The target is a thioredoxin family protein from Candidatus Lokiarchaeota archaeon.

Target sequence: MVLILIKDDPENICAKCCKTIQVIDRMMEEIAEFKDKVEIIYKDTSSKENNGKYRNLERPVVIINDGVFSEGHVPIIKKLSRELFTILKKS

Starting minibinder: SNESTELVINFLKDQLKDELSKSDFQEFADHLENAKKSGLFDEAKSKEELVQLVKELLEDFIMVTDSKDAKKIVSKNIDSILKKFKGLAEKIFN

This is the structural model for those sequences.
Amino acid sequence: MVLILIKDDPENICAKCCKTIQVIDRMMEEIAEFKDKVEIIYKDTSSKENNGKYRNLERPVVIINDGVFSEGHVPIIKKLSRELFTILKKS
Amino acid sequence: SNESTELVINFLKDQLKDELSKSDFQEFADHLENAKKSGLFDEAKSKEELVQLVKELLEDFIMVTDSKDAKKIVSKNIDSILKKFKGLAEKIFN
Repeated sequence: MVLILIKDDPENICAKCCKTIQVIDRMMEEIAEFKDKVEIIYKDTSSKENNGKYRNLERPVVIINDGVFSEGHVPIIKKLSRELFTILKKS
Repeated sequence: SNESTELVINFLKDQLKDELSKSDFQEFADHLENAKKSGLFDEAKSKEELVQLVKELLEDFIMVTDSKDAKKIVSKNIDSILKKFKGLAEKIFN
């Protein structure tokens, strides 16, 4: 499971969050191996996850299972996909 | 190192500065900065690994950009950029 914490407040637009959504969507389109094996979940500013354990991290936050993968920048797909392939190999 | 990372970033920006529109160039520059923040450049331990990393970084940009012009321009230039980059990679690991 990949959990992505974003800011979607219309008065405080997060350009990095918007780009992160675009980049992750492109990754899921291009890497067929993830289609039925990787779940992507976006959580906005109203969510429990965004207001709880990870509330002090800089958005966007990318979390793979229970581990923080990145915060405060648009993730690089080469690194993200490599981590996901490593996890899928262990399962 | 931080010095080597900036050399790589500046080289790549110089290759595409006059080829891309101002907005597409900014998207490319942001892509390189995100790679730096992710620690990607610290992963290469040889000149061959650095060349492969740069190739993959350019291919990632081609995949993720929404600009059809940027896709065409970077796709057209990637082999030339990598050919020139091999010299810089050798200097970094010399």

All structures and effects on binding described here are computed predictions, presumably reasonable but never measured.

Does Glu27→Ile + Ala35→Glu + Gly39→Leu give the starting binder a gain in affinity? No, predicted affinity falls sharply, and no reliable binding mode emerges. Binder Glu27 gives up its salt bridge to target Lys19, a charge replaces Ala35 against the target's hydrophobic Ile76, and loop residue Gly39 gains bulk beside target Lys79. Any of these could be responsible.

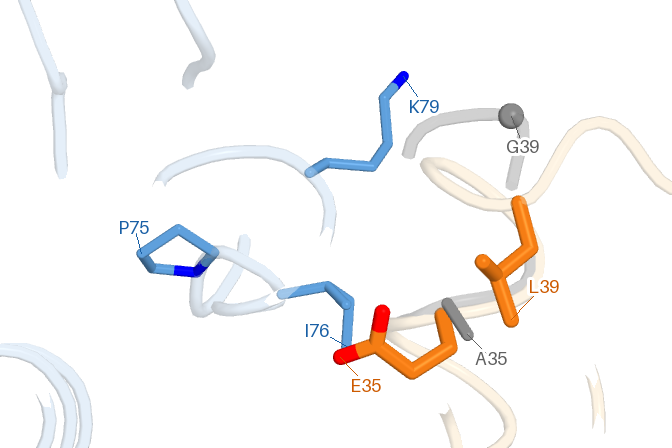
Ala35→Glu + Gly39→Leu overlaid on the earlier pose near target Pro75, Ile76 and Lys79, with old side chains gray, new ones orange and target residues blue. These views use one predicted model apiece and draw its polar contacts as dashes; some don't hold up in repeat predictions, and the text doesn't count them.

Would Met63→Gln tighten or loosen the grip on the target? Loosen it, the prediction says. Both binder residues touch target Glu30 and make a backbone hydrogen bond to target Arg26, but only methionine rests against target Ile77. A polar amide probably suits that hydrophobic surface poorly.

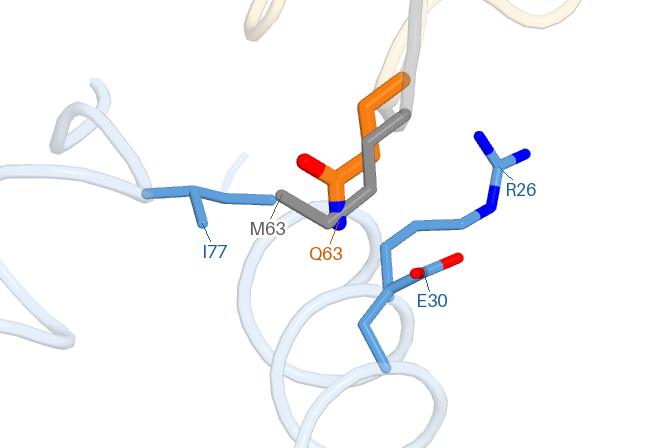
Met63→Gln beside target Arg26, Glu30 and Ile77.

Is the Ile78→Met version a better binder than the current lead? No, they are predicted to be on par. Binder position 78, in helix 4, makes no lasting target contact with either side chain, and isoleucine stays.

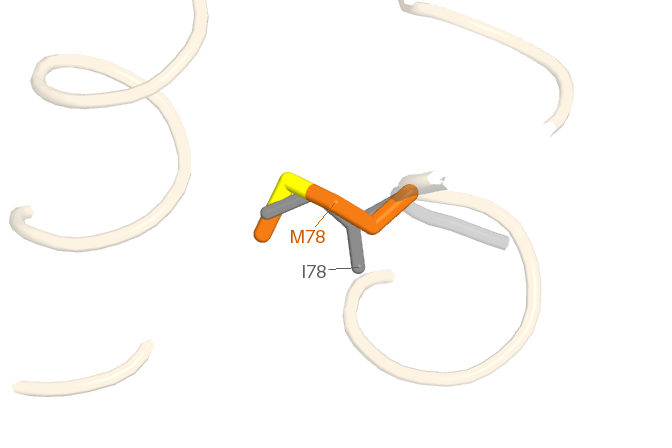
Ile78→Met, with no target residue nearby.

After Glu27→Thr + Ser38→Ala, does the binder attach better? No, it is expected to attach far less well, with no convincing placement. Threonine cannot reproduce binder Glu27's salt bridge to target Lys19. Binder Ser38 bonds to target Lys79 through its backbone, which alanine retains, so its share in the loss is unclear.

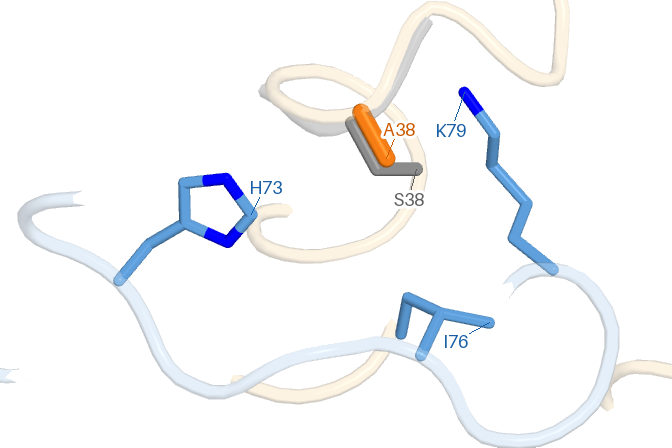
Ser38→Ala overlaid on the earlier pose near target His73, Ile76 and Lys79.

Is Glu43→Thr a gain-of-affinity substitution? No, modelled affinity drops steeply, and the docking becomes uncertain. From a binder loop, Glu43 forms salt bridges with target Lys79 and Arg82. Short, neutral threonine cannot, which suggests that this charge pairing anchors the binder.

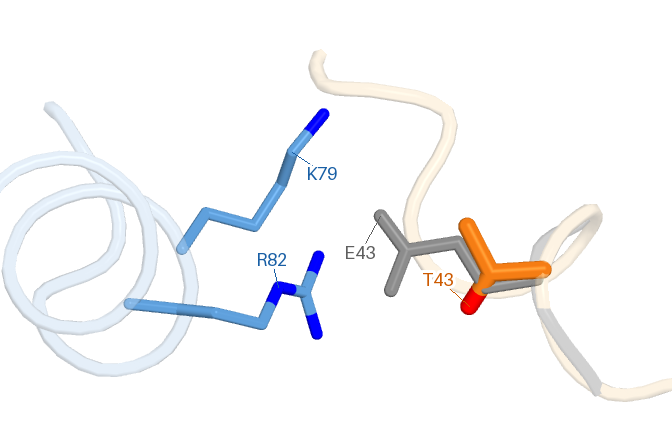
Glu43→Thr overlaid on the earlier pose near target Lys79 and Arg82.

Would Ser38→Leu + Asp66→Glu + Lys71→Ala tighten or loosen the grip? Loosen it greatly, by a prediction that finds no dependable fit. The binder gains bulk near target Lys79, lengthens the acid paired with target Arg26, and sheds a positive charge near that arginine. Crowding or altered salt-bridge geometry may outweigh any relief from repulsion.

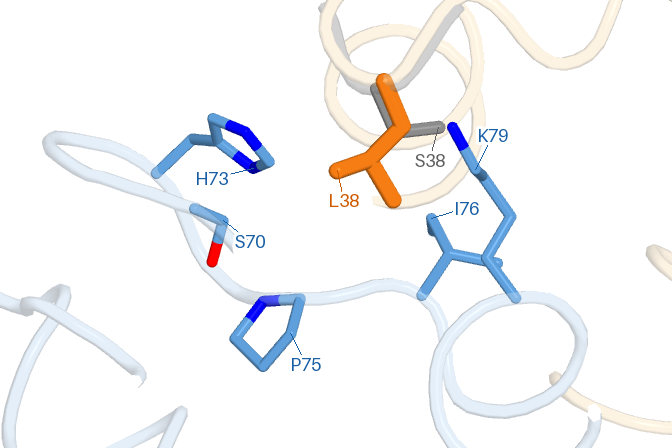
Ser38→Leu overlaid on the earlier pose near target Ser70, His73, Pro75, Ile76 and Lys79.

Does Leu7→Arg + Ser46→Asn make a better binder than the current lead? No, computed binding is about equal. These binder positions, in helix 1 and a loop, have no steady hold on the target before or after, and the pair is not kept.

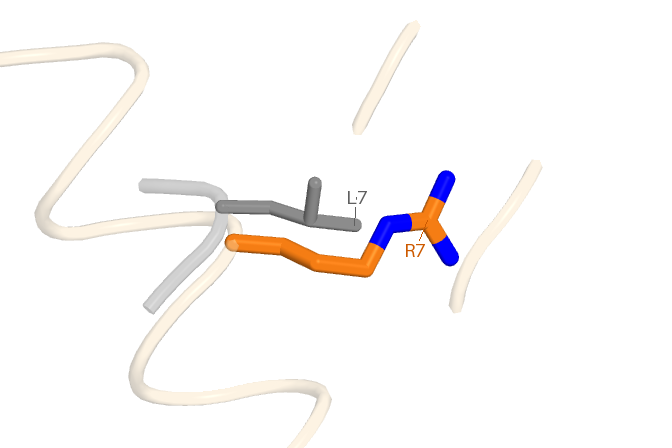
Leu7→Arg, with no target residue nearby.

With Glu43→Ala + Met63→Ile, does the binder attach better than before? No, predicted attachment is much weaker, with no trustworthy arrangement. Alanine removes the acid facing target Lys79 and Arg82, while branched isoleucine replaces flexible methionine against target Glu30 and Ile77. Losing binder Glu43 is already damaging with threonine, so isoleucine cannot be judged here.

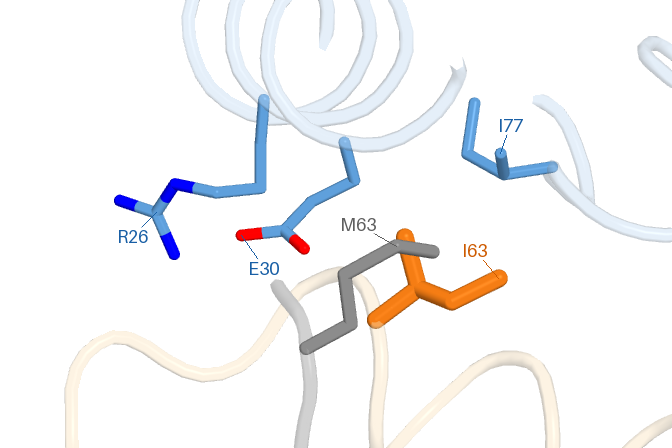
Met63→Ile beside target Arg26, Glu30 and Ile77.

Does Asn34→Leu + Ser38→Gly raise affinity? No, expected affinity is far lower, and the binder's position is unresolved. In the current lead, Asn34 lies against target Val74 and the Ser38 backbone bonds to target Lys79. Glycine may destabilize this part of helix 2, or leucine may fit badly.

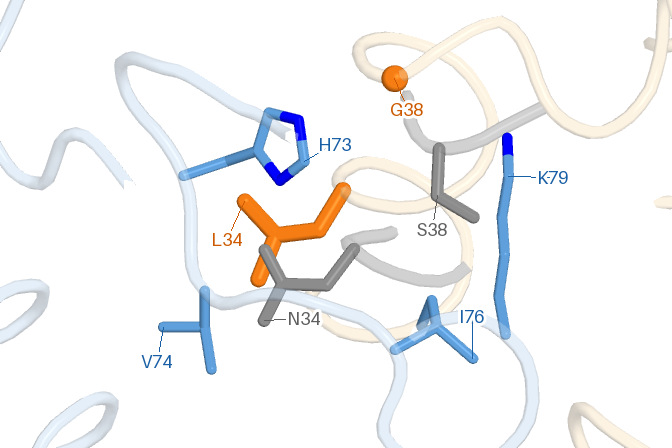
Asn34→Leu + Ser38→Gly beside target His73, Val74, Ile76 and Lys79.

Would Leu40→Phe + Leu53→Ile tighten or loosen the grip? Tighten it, as modelled, and this becomes the current lead. Binder Leu40 touches target Lys79, whereas Phe40 also reaches target Ile76 and Lys78. Binder Asp60 gains contact with target Ile77, though binder Glu56 loses its salt bridge to target Lys78. The ring's broader coverage is a plausible cause, but position 53, without steady target contact, could help through internal packing.

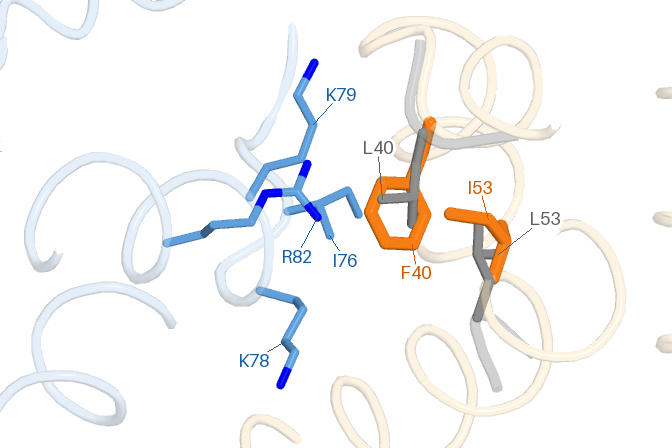
Leu40→Phe + Leu53→Ile with target Ile76, Lys78, Lys79 and Arg82.

Is the Asn34→Gly + Leu57→Lys + Asp60→Glu version better than the current lead? No, it is predicted to be a much poorer binder, with no settled orientation. Glycine removes the side chain against target Val74, and lysine brings a charge near target Ile76. Binder Asp60 hydrogen-bonds to the backbone of target Ile77 and Lys78, a geometry that longer glutamate may miss. These effects cannot be separated.

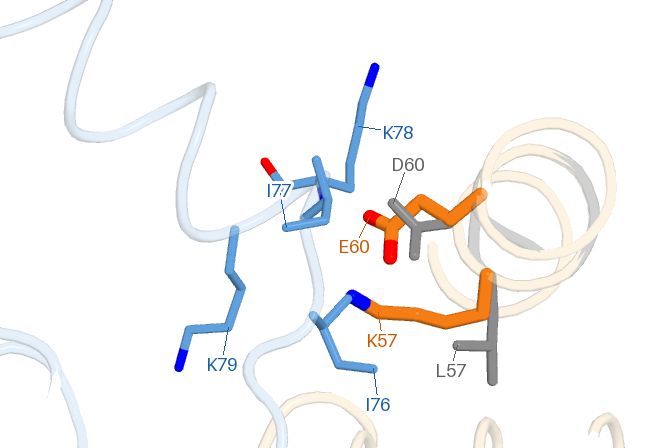
Leu57→Lys + Asp60→Glu overlaid on the earlier pose near target Ile76, Ile77, Lys78 and Lys79.

After Met63→Phe, does the binder attach better? Yes, predicted attachment improves, and Phe63 joins the current lead. It keeps the backbone bond to target Arg26 and the contacts with target Glu30 and Ile77, and now also presses against target Arg26 and Met27. Elsewhere, binder Asp60 meets target Ile76, while binder Phe40 leaves target Lys78. Together with the glutamine trial, this suggests a patch that favors a broad hydrophobic side chain.

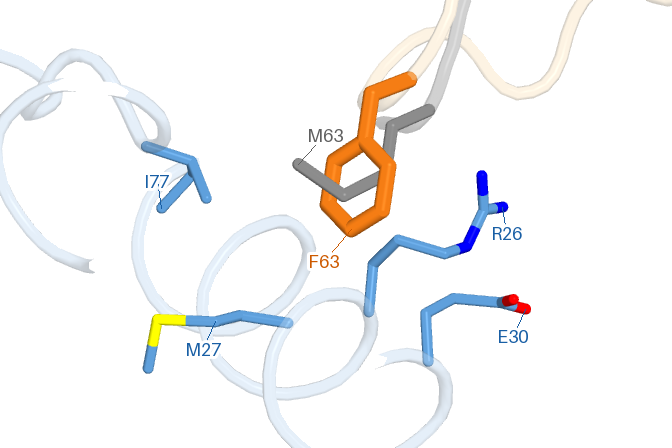
Met63→Phe beside target Arg26, Met27, Glu30 and Ile77.

Does Leu7→Arg + Ser38→Glu + Glu56→Lys bring a gain in affinity? Yes, computed affinity improves, and all three are carried forward. Binder Glu38 keeps serine's backbone bond to target Lys79, nestles against target Phe69, His73, Ile76 and Lys79, and hydrogen-bonds to that histidine and the Ile76 backbone. Binder His31 now touches target Ile76, and binder Asn34 bonds to the target's Val74 backbone, although binder Glu27 loses its salt bridge.

Binder position 56 still touches target Lys78 but trades a salt bridge with target Arg82 for a like-charge encounter, and binder Arg7 stays off the interface. Glu38 therefore seems the likeliest contributor, though no trial isolates it.

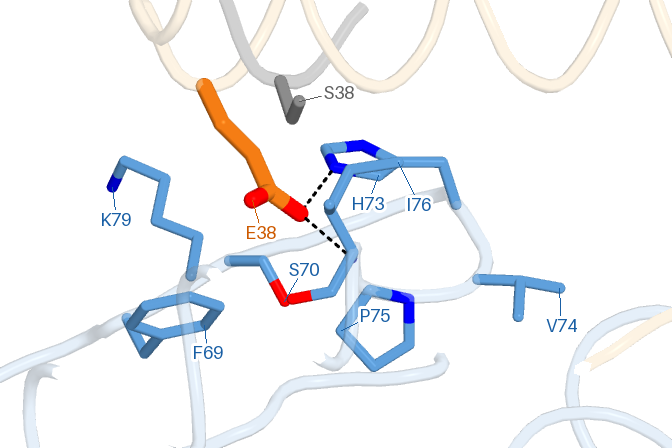
Ser38→Glu beside target Phe69, Ser70, His73, Val74, Pro75, Ile76 and Lys79.

Would Glu38→Ile + Lys56→Tyr tighten or loosen the grip? It is predicted to loosen severely, leaving no credible complex. Isoleucine cannot supply binder Glu38's side-chain hydrogen bonds to target His73 and Ile76. That probably matters, although bulky tyrosine beside target Lys78 could also interfere.

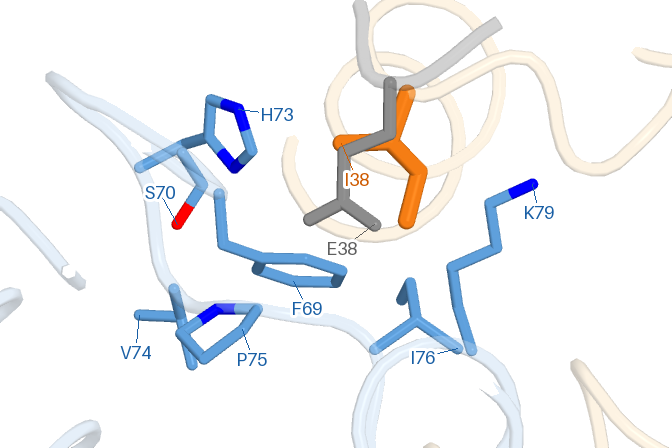
Glu38→Ile overlaid on the earlier pose near target residues including Phe69, His73, Ile76 and Lys79.

Is the Phe40→Tyr version a better binder than the current lead? No, it is modelled as far poorer and cannot be placed reliably. Binder Phe40 sits against target Ile76 and Lys79. Tyrosine adds only a hydroxyl, so the site may lack room or a hydrogen-bonding partner for it.

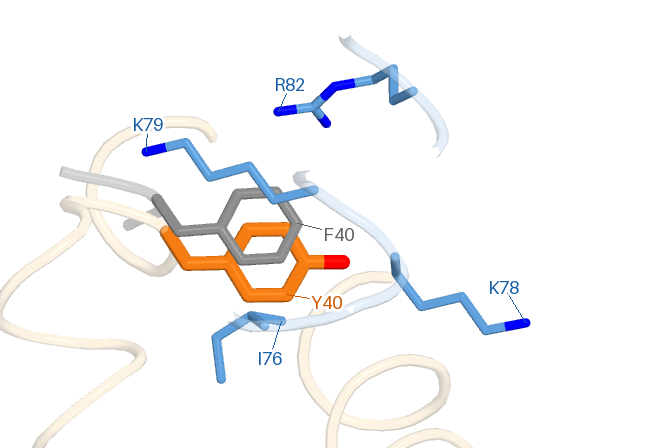
Phe40→Tyr overlaid on the earlier pose near target Ile76, Lys78, Lys79 and Arg82.

Following Asp66→Trp, does the binder attach better? No, it is expected to attach much less well. Binder Asp66 forms salt bridges with target Lys19 and Arg26 and a hydrogen bond with target Gln22. Tryptophan still bonds to Gln22 and leans on it and Lys19, but both bridges vanish. Binder Glu27 pairs with target Lys19 again, apparently without making up the loss.

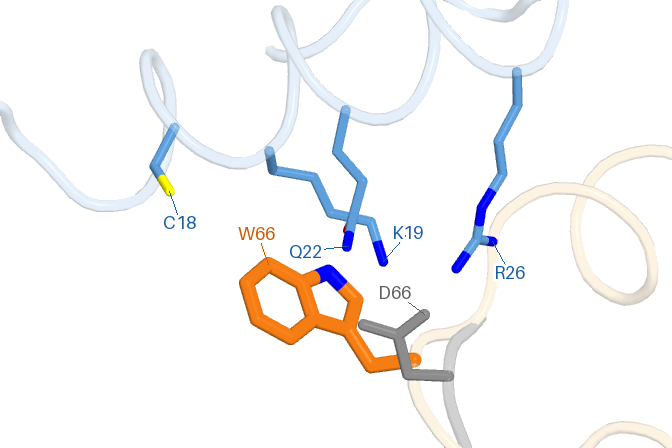
Asp66→Trp beside target Cys18, Lys19, Gln22 and Arg26.

Is Ile73→Val a gain-of-affinity substitution? No, predicted affinity is essentially unchanged, and valine is not kept. Neither side chain steadily contacts the target from binder helix 4. Binder Lys56 slips away from target Lys78 at little apparent cost.

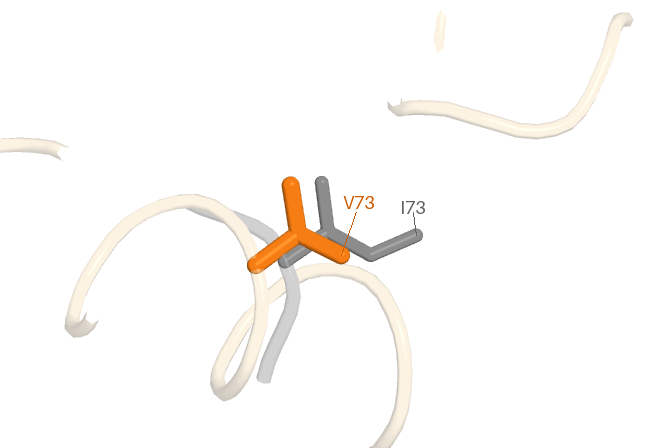
Ile73→Val, with no target residue nearby.

The best design carries Leu7→Arg + Ser38→Glu + Leu40→Phe + Leu53→Ile + Glu56→Lys + Met63→Phe. It is predicted to bind far better than the start, through a confidently modelled interface.

Final sequence: SNESTERVINFLKDQLKDELSKSDFQEFADHLENAKKEGFFDEAKSKEELVQIVKKLLEDFIFVTDSKDAKKIVSKNIDSILKKFKGLAEKIFN

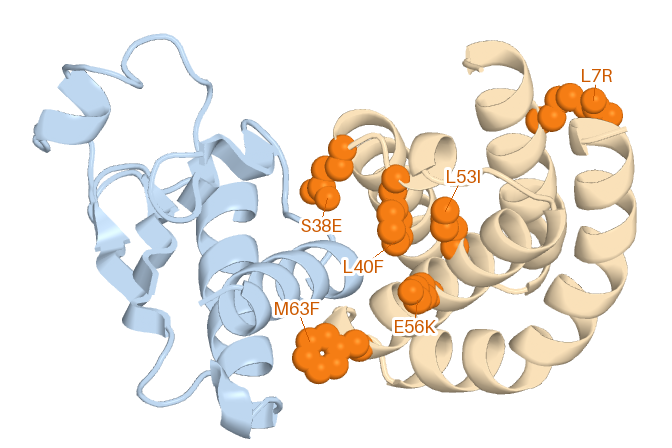
The final complex, with the target pale blue, the binder pale orange and side chains that differ from the start as orange spheres.

The predictions favor a binder that combines hydrophobic packing with well-placed acids. Binder Phe40, supported by Ala35 and Leu57, covers target Ile76, while binder Phe63 covers target Met27 and Ile77. Binder Glu38 and Asp60 hydrogen-bond to the target backbone from Ile76 to Lys78, with Glu38 also reaching target His73. Binder Glu43 pairs with target Arg82, and binder Asp66 with target Lys19 and Arg26.

The predictions disfavor removing the binder's acid at 43 or 66, adding a hydroxyl to the ring at 40, or placing a polar amide at 63. Hydrophobic residues or glycine at 38 and a longer acid at 60 also look risky, though they appear only in combinations. Substitutions confined to positions off the interface make little predicted difference.